# A helical minibinder against a CRP-like transcriptional regulator

The target is a CRP-like cAMP-activated global transcriptional regulator from Intestinimonas.

Target sequence: MPLYEAPLPAKEAGLPQNVWQPLARGRRPTVYAPGQTIYAQGTEATRFYYILDGKAKAFLTSPSGDERVLTYYRQGDLMGEAAFFDGEQRVTSAVALTRCRIVDIDREEIRGIFAAQPQLAMDMLKYLAHKVRLLSGHVDDISFLAADRRVARFLLTLHAETGETLRCTQDEIGFAAGASRVTVSRILGEFSRQGWLRTGYRRLELLNPKALEQFALAE

Starting binder, 65 residues: MTIAEIVARVLAEYRRTGDLEKAARVLVDNDNKFSDREIRQILRIMRPFFGGSFEVGYEVLRDQR

Predicted structure:
């Protein structure tokens, strides 16, 4: 459940960057001081939040009092919408890390907003559906097949930033992909047999990044 | 230290702890080993894994230092 708290940039769901701006129209934001609680774990989710500026975090508190930060929020992010829309209790607490200006929206207010702008409701559905799609990918990460896609994804993200010759080791790939060295070696051997890459001492050369990308995107 | 190494260490710490603050601290503790351009590259590499959330965590922890 904590992964649902992570914000998704609207662009990644195929939505305009300013898609949520109507949530702030005609509404006065609440100002939160650094360290101020926005919502608390275990409480009813009677509203959700849109951040106009500032930074915040969501975290879990264990029964022993240990905290684990699940995600951070910034300007333009929604907060607490998952528990609000599904009617469940808060699974995390949220706290301001800087001075924040935040619009809070309750059920009566969002019904009025959606009635006036039905496309915003459809955009919210698209946003949430995309989050579900991303979470469905985590179930696949338990298998060996998911491991090969995780390796491919790691290599492609390095390639996008550092070029076709990647300075990395198989141990580093294993750490990044959550796979054993034996598993990584087998995966890289298969990619090499396909002609997609060539391994070398502490480096890799991507020979066919397009094919590797098609593999990483295939289900 | 390479970009691949720091990215791998961040991801491993997150997998071990489930704690994005601890993961971001791995970069904060090592950011003097990278140019500003390299830091931006590292933050862009993190986006498919954490969206923009990792970058915010890095910035907050760096600013507290």
């Amino acid at each position: 459940m904590p992964l649902y708290e992570a914000p998704l940039p609207a662009k990644e769901a195929g939505l305009p960057q300013n898609v949520w701006q109507p949530l702030a129209r005609g509404r006065r934001p609440t100002v939160y001081a650094p360290g101020q609680t926005i919502y608390a774990q275990g409480t009813e989710a009677t509203r959700f939040y849109y951040i106009l500026d500032g930074k915040a975090k969501a975290f879990l508190t264990s029964p022993s009092g240990d905290e684990r930060v699940l995600t951070y929020y910034r300007q333009g992010d929604l907060m607490g919408e998952a528990a609000f829309f599904d009617g469940e209790q808060r699974v995390t607490s949220a706290v301001a890390l800087t001075r924040c200006r935040i619009v809070d929206i309750d059920r009566e207010e969002i019904r009025g907003i959606f009635a006036a702008q039905p496309q915003l409701a459809m955009d919210m559905l698209k946003y949430l559906a995309h989050k579900v799609r991303l979470l469905s990918g985590h179930v696949d990460d338990i298998s060996f097949l998911a491991a090969d896609r995780r390796v491919a994804r790691f290599l492609l993200t390095l390639h996008a930033e550092t070029g076709e010759t990647l300075r990395c080791t198989q141990d580093e790939i294993g750490f990044a992909a959550g796979a054993s060295r034996v598993t990584v070696s087998r995966i890289l051997g298969e990619f090499s047999r396909q002609g997609w890459l060539r391994t070398g001492y502490r480096r890799l050369e991507l020979l066919n990044p397009k094919a590797l990308e098609q593999f990483a995107l295939a289900e | 230290m390479t970009i691949a190494e720091i990215v791998a260490r961040v991801l491993a710490e997150y997998r071990r702890t489930g704690d994005l603050e601890k993961a971001a601290r791995v970069l904060v503790d090592n950011d003097n080993k990278f140019s500003d351009r390299e830091i931006r590259q590292i933050l862009r590499i993190m986006r498919p894994f954490f969206g923009g959330s990792f970058e915010v965590g890095y910035e907050v922890l760096r600013d507290q230092r």

The site has a helical half and a stranded half. Binder helices 1 and 3 lie against target helices that offer the hydrophobic Phe154, Leu158, Phe175 and Ala176 alongside the acidic Glu161 and Glu172. The binder's loop after helix 1 and the start of helix 2 follow a target strand from Arg68 to Tyr72, hydrogen bonding to its backbone. Binder helix 4 continues across this surface toward target Arg74, Lys55 and Leu97.

All structures and binding effects described here are computed predictions, not experimental measurements.

## Helices 1 and 4

The first variant combines A12R and T17W. Binder Ala12 rests against target Phe175, while Thr17 only grazes target Arg68. The pair is predicted to strengthen binding and becomes the baseline. Arg12 still lies on Phe175, and Trp17 remains at the fringe of Arg68. Arginine's longer chain may cover the aromatic ring better, but the contacts are essentially unchanged and do not explain the gain.

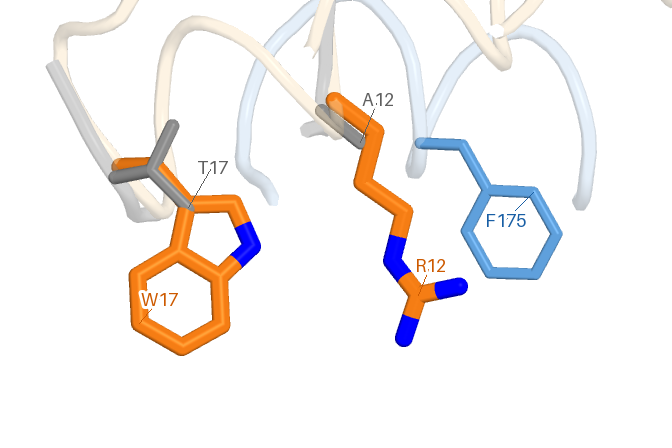
A12R and T17W with target Phe175, showing old side chains in gray, new ones in orange and the target in blue. These views use one predicted model apiece and draw its polar contacts as dashes; the text counts only contacts that most of the models share.

Next come I3N and V56W. Binder Ile3 touches target Thr162, and Val56, on helix 4, sits among target Lys55, Tyr72 and Arg74. This variant underperforms in silico and is set aside. Asn3 hardly reaches Thr162, and Trp56 trades Lys55 for target Tyr73, while binder Ala8 picks up target Phe175. The cost could lie in the lost packing at position 3, or in fitting an indole where a compact valine sat.

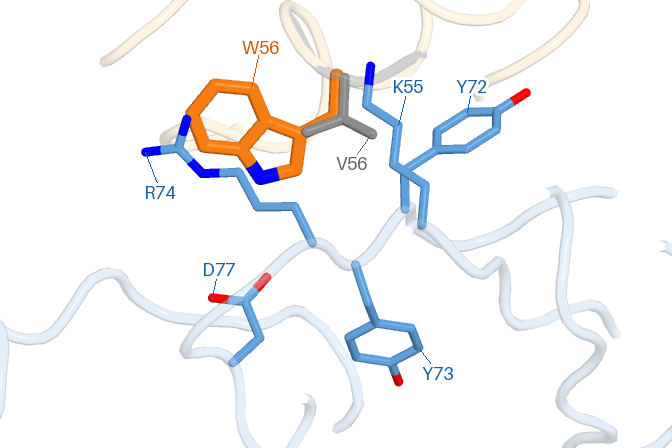
V56W among target Lys55, Tyr72, Tyr73 and Arg74.

## The strand edge and the patch around target Glu172

G18E changes the binder's loop, and F49Y changes helix 3. Gly18 makes a backbone hydrogen bond to target Arg68, and Phe49 brushes target His138 and Thr157. The calculation favors the variant, so both mutations join the baseline. Glu18 keeps the backbone bond and lays its side chain along Arg68, forming a salt bridge. The Tyr49 hydroxyl reaches the backbone of target Ala176. Either new polar contact could account for the gain. Elsewhere, binder Thr2 meets target Arg167, while Ala4 and Arg15 lose touch with target Leu158 and Gly178, respectively.

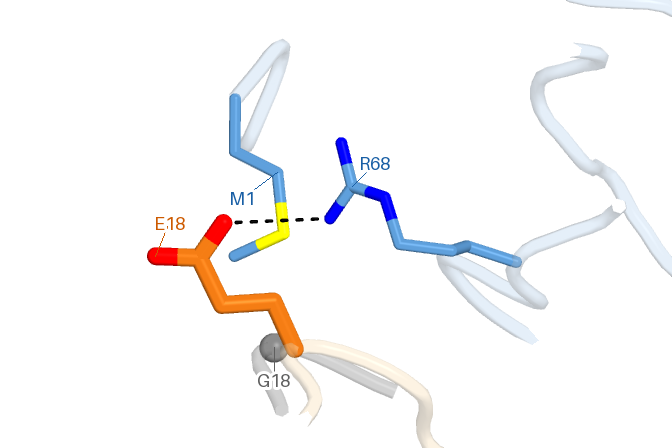
G18E beside target Met1 and Arg68.

The following variant carries E5N and L20Q. Binder Glu5 lies against target Glu172, acid beside acid. Leu20 pairs its backbone with that of target Val69 and contacts both Val69 and Tyr72. Together the mutations come out ahead in the prediction and are carried forward. Asn5 hydrogen bonds to Glu172, probably relieving a repulsion. Gln20 preserves the backbone pairing, lies against target Leu70 and Tyr72, and adds a hydrogen bond to the Leu70 backbone. An amide suits an exposed strand edge, although the two contributions cannot be separated.

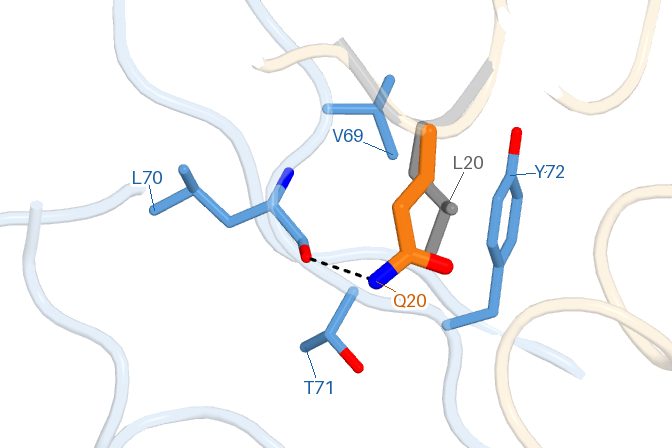
L20Q along target Val69, Leu70, Thr71 and Tyr72.

A8L and R12M both fall on helix 1, where Ala8 touches target Glu172 and Phe175, and Arg12 shares that ring. The combination is predicted to be deleterious, and the baseline stands. Met12 keeps Phe175, but Leu8 leaves it and reaches target Phe154 and Ala176. Meanwhile, binder Ala4, Leu11 and Gln41 lose their packing against target Cys168, Ala176 and Glu161, respectively. The larger residue at position 8 may disturb the seating of the helix.

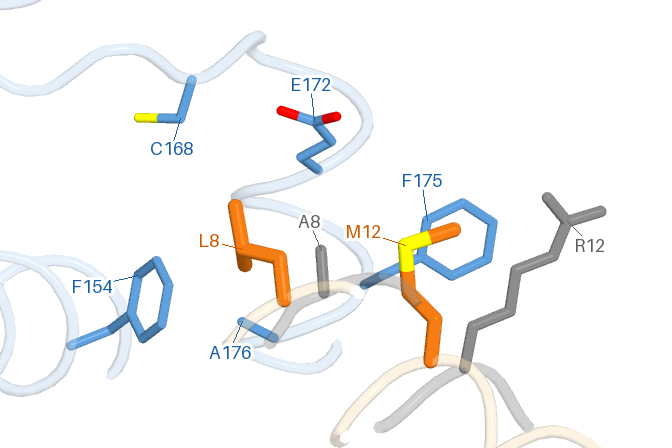
A8L and R12M with target Phe154, Cys168, Glu172, Phe175 and Ala176.

## Around target Arg68 and Tyr72

P48S and G57F alter binder residues with only marginal contacts, Pro48 near target Thr157 and Gly57 near target Tyr72. Binding is predicted to weaken greatly, and neither is kept. Phe57 spreads across target Val69 through Tyr72, and the Ser48 backbone bonds to target Arg153. However, binder Asp19 and Gln20 lose their hydrogen bonds to the Val69 backbone, as does Arg15 to that of target Phe175. A plausible reading is that the new ring wedges the binder off the strand, though removing the proline may also reshape helix 3.

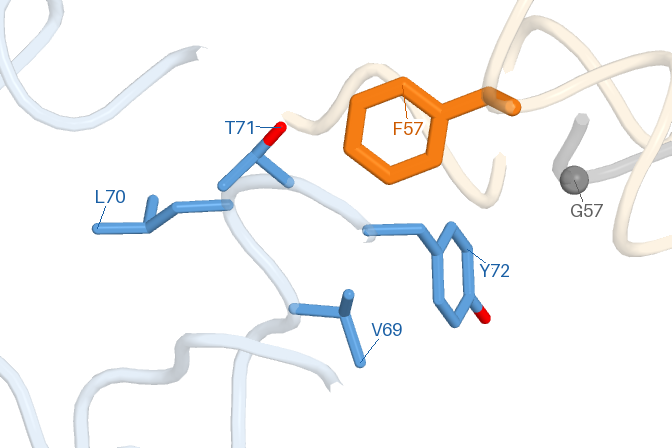
G57F against target Val69, Leu70, Thr71 and Tyr72.

Another variant pairs E18R with Q20W. Binder Glu18 holds the salt bridge to target Arg68, and Gln20 bonds to the backbone of target Val69 and Leu70. This one falls far behind in the prediction and is dropped. Trp20 retains both bonds and covers more of the strand. Arg18 touches Arg68 and bonds to it through the backbone, but a positive side chain cannot replace the salt bridge. That loss may be compounded by a shift around the bulky tryptophan, since binder Arg15 also loses its bond to target Phe175.

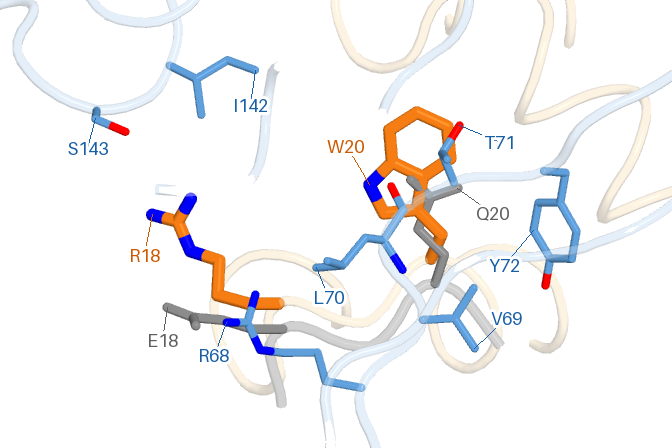
Q20W and E18R with the target strand from Arg68 to Tyr72.

E18G restores the original loop glycine, here alongside Q41R. In the baseline, Glu18 pairs with target Arg68, and Gln41 leans on target Glu161 and bonds to its backbone. The variant is disfavored by the calculation and is not retained. Gly18 offers Arg68 only a backbone hydrogen bond, and Arg41 keeps the bond to Glu161 without the packing. The result again suggests that the acid at position 18 is useful, though Q41R may share the cost.

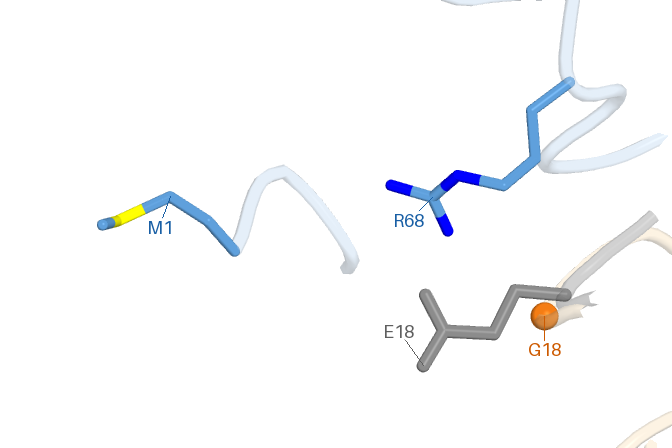
E18G near target Met1 and Arg68.

V7L and S53L put a leucine on each half of the interface. Binder Val7 just reaches target Phe154, while Ser53 hydrogen bonds to target Thr71 and the backbone of Tyr72. In silico, the pair underperforms by a wide margin, leaving the baseline unchanged. Leu7 does settle against Phe154, and Leu53 contacts target Pro7 and Tyr72, but the serine's bonds are gone. Hydrophobic contact seems a poor exchange for a small hydroxyl that satisfies polar groups on the strand.

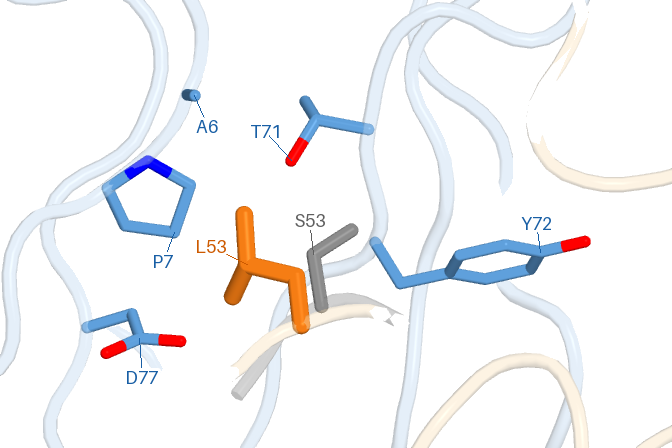
S53L with target Pro7, Thr71 and Tyr72.

## The binder loop and its supporting helices

D19V arrives with Y49F. Binder Asp19 lies against target Arg68 and bonds to the backbone of target Val69. Tyr49, in the current baseline, only skims target Phe154 and Ala176. The mutations are predicted to be strongly deleterious and are discarded. The binder can no longer be placed reliably on the target, so there are no new contacts to interpret. Valine cannot make aspartate's side-chain hydrogen bond, which is one possible cause, but the missing tyrosine hydroxyl could also matter.

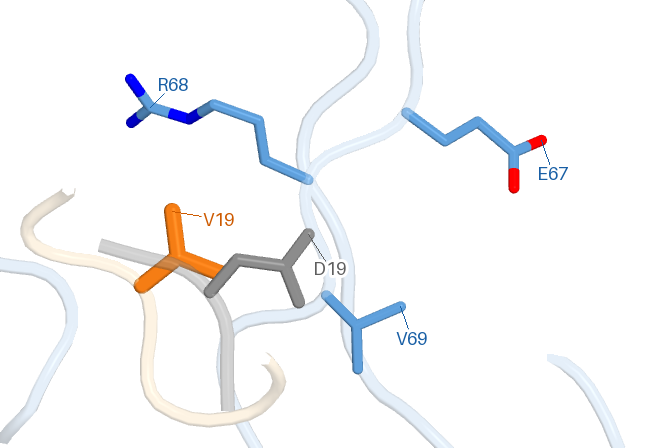
D19V beside target Glu67, Arg68 and Val69.

A8E and R44A both change charge. Binder Ala8 sits on target Glu172 and Phe175, and Arg44 forms a salt bridge with target Glu161. This variant is predicted to weaken binding and goes no further. Both new residues still touch the same partners, but Ala44 has no salt bridge, and Glu8 brings a carboxylate toward Glu172. Making the binder more negative probably suits this acidic surface poorly.

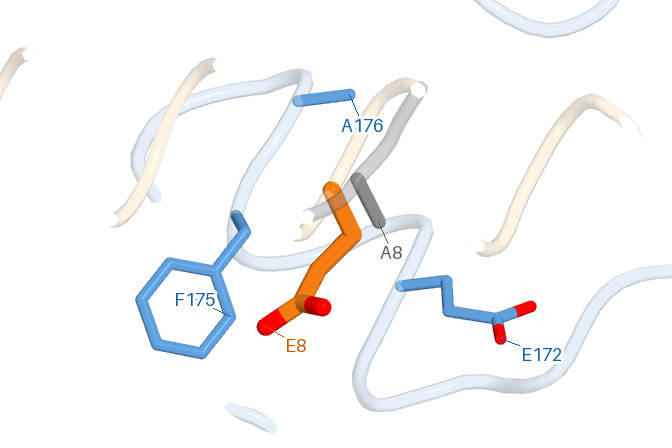
A8E with target Glu172, Phe175 and Ala176.

D19F and G52F introduce phenylalanines in place of binder Asp19, which contacts target Arg68 and the Val69 backbone, and Gly52, which scarcely meets target Arg74. The calculation heavily disfavors the pair, and the baseline holds. No trustworthy bound arrangement emerges, so any explanation is tentative. The result fits a role for Asp19 in securing the loop, although a ring at position 52 could equally crowd the start of helix 4.

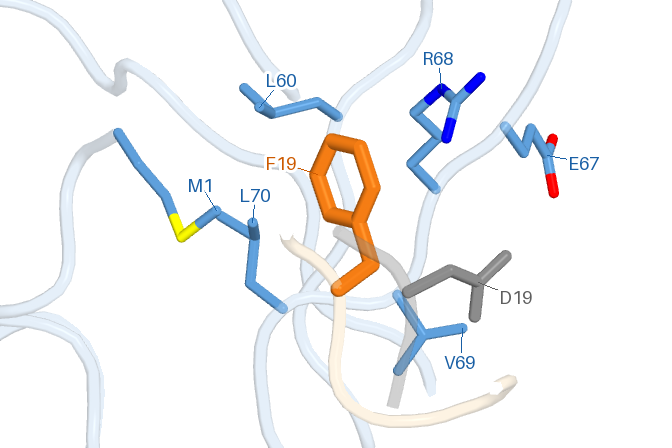
D19F among target Glu67, Arg68, Val69 and Leu70.

## The strand face and the target helices

A8F is combined with Q20I. Binder Ala8 contacts target Glu172 and Phe175, while Gln20 bonds to the target backbone at Val69 and Leu70. The variant comes out behind in the prediction and is not adopted. Phe8 finds no new partner, and Ile20 keeps the backbone pairing with Val69 but loses the bond to Leu70. Binder Ile45 also slips off target Leu158. A new salt bridge from binder Glu21 to target Lys57 apparently does not offset the missing amide, the added bulk, or both.

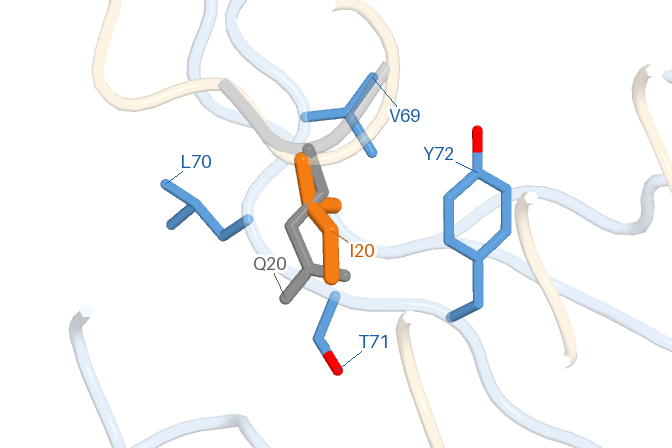
Q20I along target Val69, Leu70, Thr71 and Tyr72.

S53A and V60G shorten side chains on helix 4, where Ser53 bonds to target Thr71 and Tyr72, and Val60 nestles against target Lys55 and Leu97. The predicted weakening of binding is large, so the baseline stays. Ala53 touches Tyr72 without hydrogen bonding, and Gly60 makes no lasting contact. With both a larger and a smaller nonpolar replacement faring poorly, the serine hydroxyl looks important, though losing Val60 may contribute substantially here.

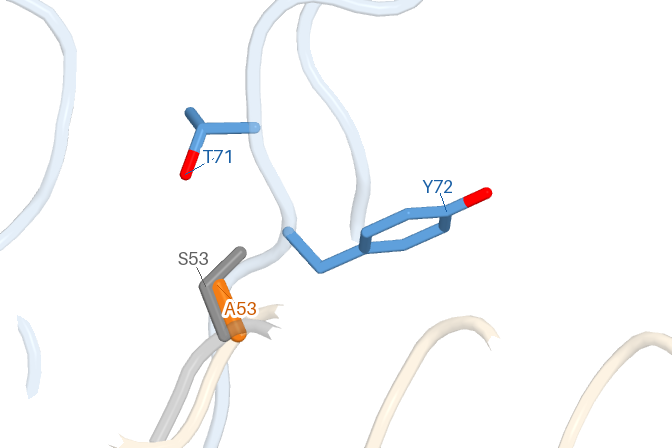
S53A beside target Thr71 and Tyr72.

N5R and E18Y replace binder Asn5, hydrogen bonded to target Glu172, and Glu18, paired with target Arg68. The pair underperforms in silico and is left aside. Arg5 gains a salt bridge to Glu172 but also approaches the like charge of target Arg202. Tyr18 lies against target Met1 instead of Arg68, and binder Gln20 loses contact with target Tyr72. The new ion pair probably does not repay the one surrendered, especially with another positive charge nearby.

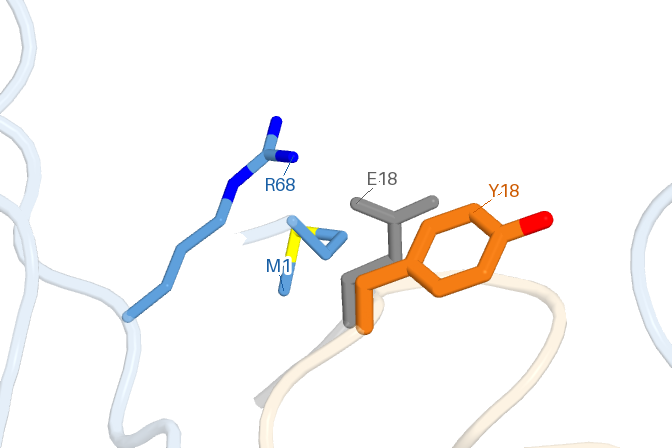
E18Y with target Met1 and Arg68.

A4L and R44K face the target helices. Binder Ala4 fits against target Leu158 and Cys168, and Arg44 bridges to target Glu161. The calculation disfavors this variant, and neither mutation is kept. Neither Leu4 nor Lys44 holds a consistent contact, and binder Gln41 and Ile45 lose packing on Glu161 and Leu158, respectively. Leucine may be too large and ease both helices away, or lysine may fail to reproduce arginine's reach and geometry.

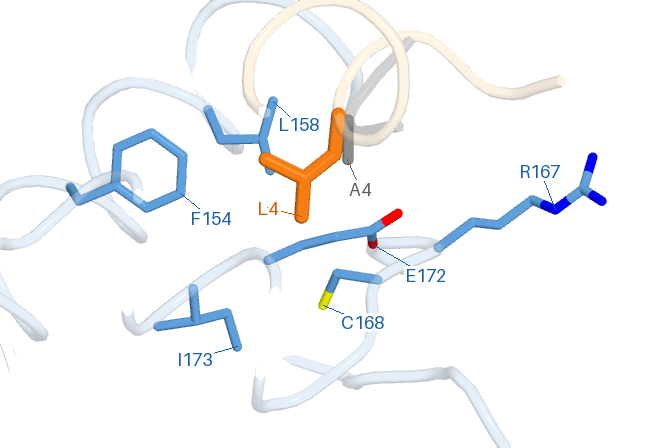
A4L among target Phe154, Leu158, Arg167, Cys168 and Glu172.

## The whole interface

The best design carries E5N, A12R, T17W, G18E, L20Q and F49Y. It far outperforms the starting binder in silico, and its interface is predicted with confidence.

Final sequence: MTIANIVARVLREYRRWEDQEKAARVLVDNDNKFSDREIRQILRIMRPYFGGSFEVGYEVLRDQR

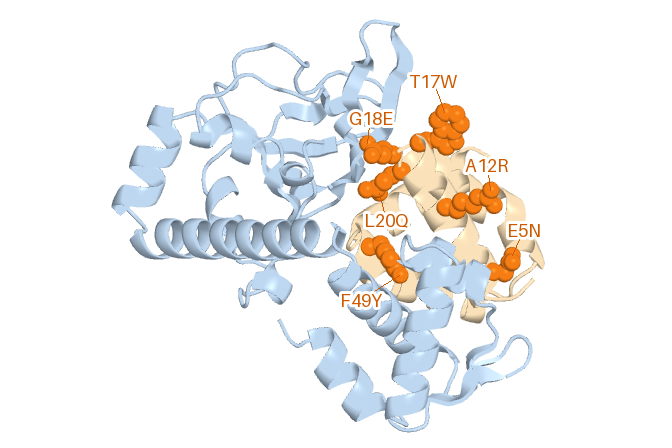
The final complex, with the target in pale blue, the binder in pale orange and side chains that differ from the start as orange spheres.

Because the mutations came in pairs, preferences at single positions remain inferences. Along the target strand, the predictions favor polar binder residues: an acid at 18 for target Arg68, aspartate at 19 and glutamine at 20 for the backbone of target Val69 and Leu70, and serine at 53 for target Thr71 and Tyr72. Compact valines at 56 and 60 complete this face. Binder Glu55 and Glu59, never varied, pair with target Arg74 and Lys55.

Against the target helices, the predictions favor alanines at binder positions 4 and 8, a neutral amide at 5 beside target Glu172, and glutamine at 41 and arginine at 44 for target Glu161. Binder Arg12, Trp17 and Tyr49 belong to the favored design, but their roles are less clear.

The predictions argue against like charges facing target Arg68 or Glu172, bulky residues at binder positions 4, 8, 52, 56 and 57, and hydrophobic replacements for the side chains that hydrogen bond to the strand. They favor a binder that sits close on small side chains and keeps those polar contacts intact.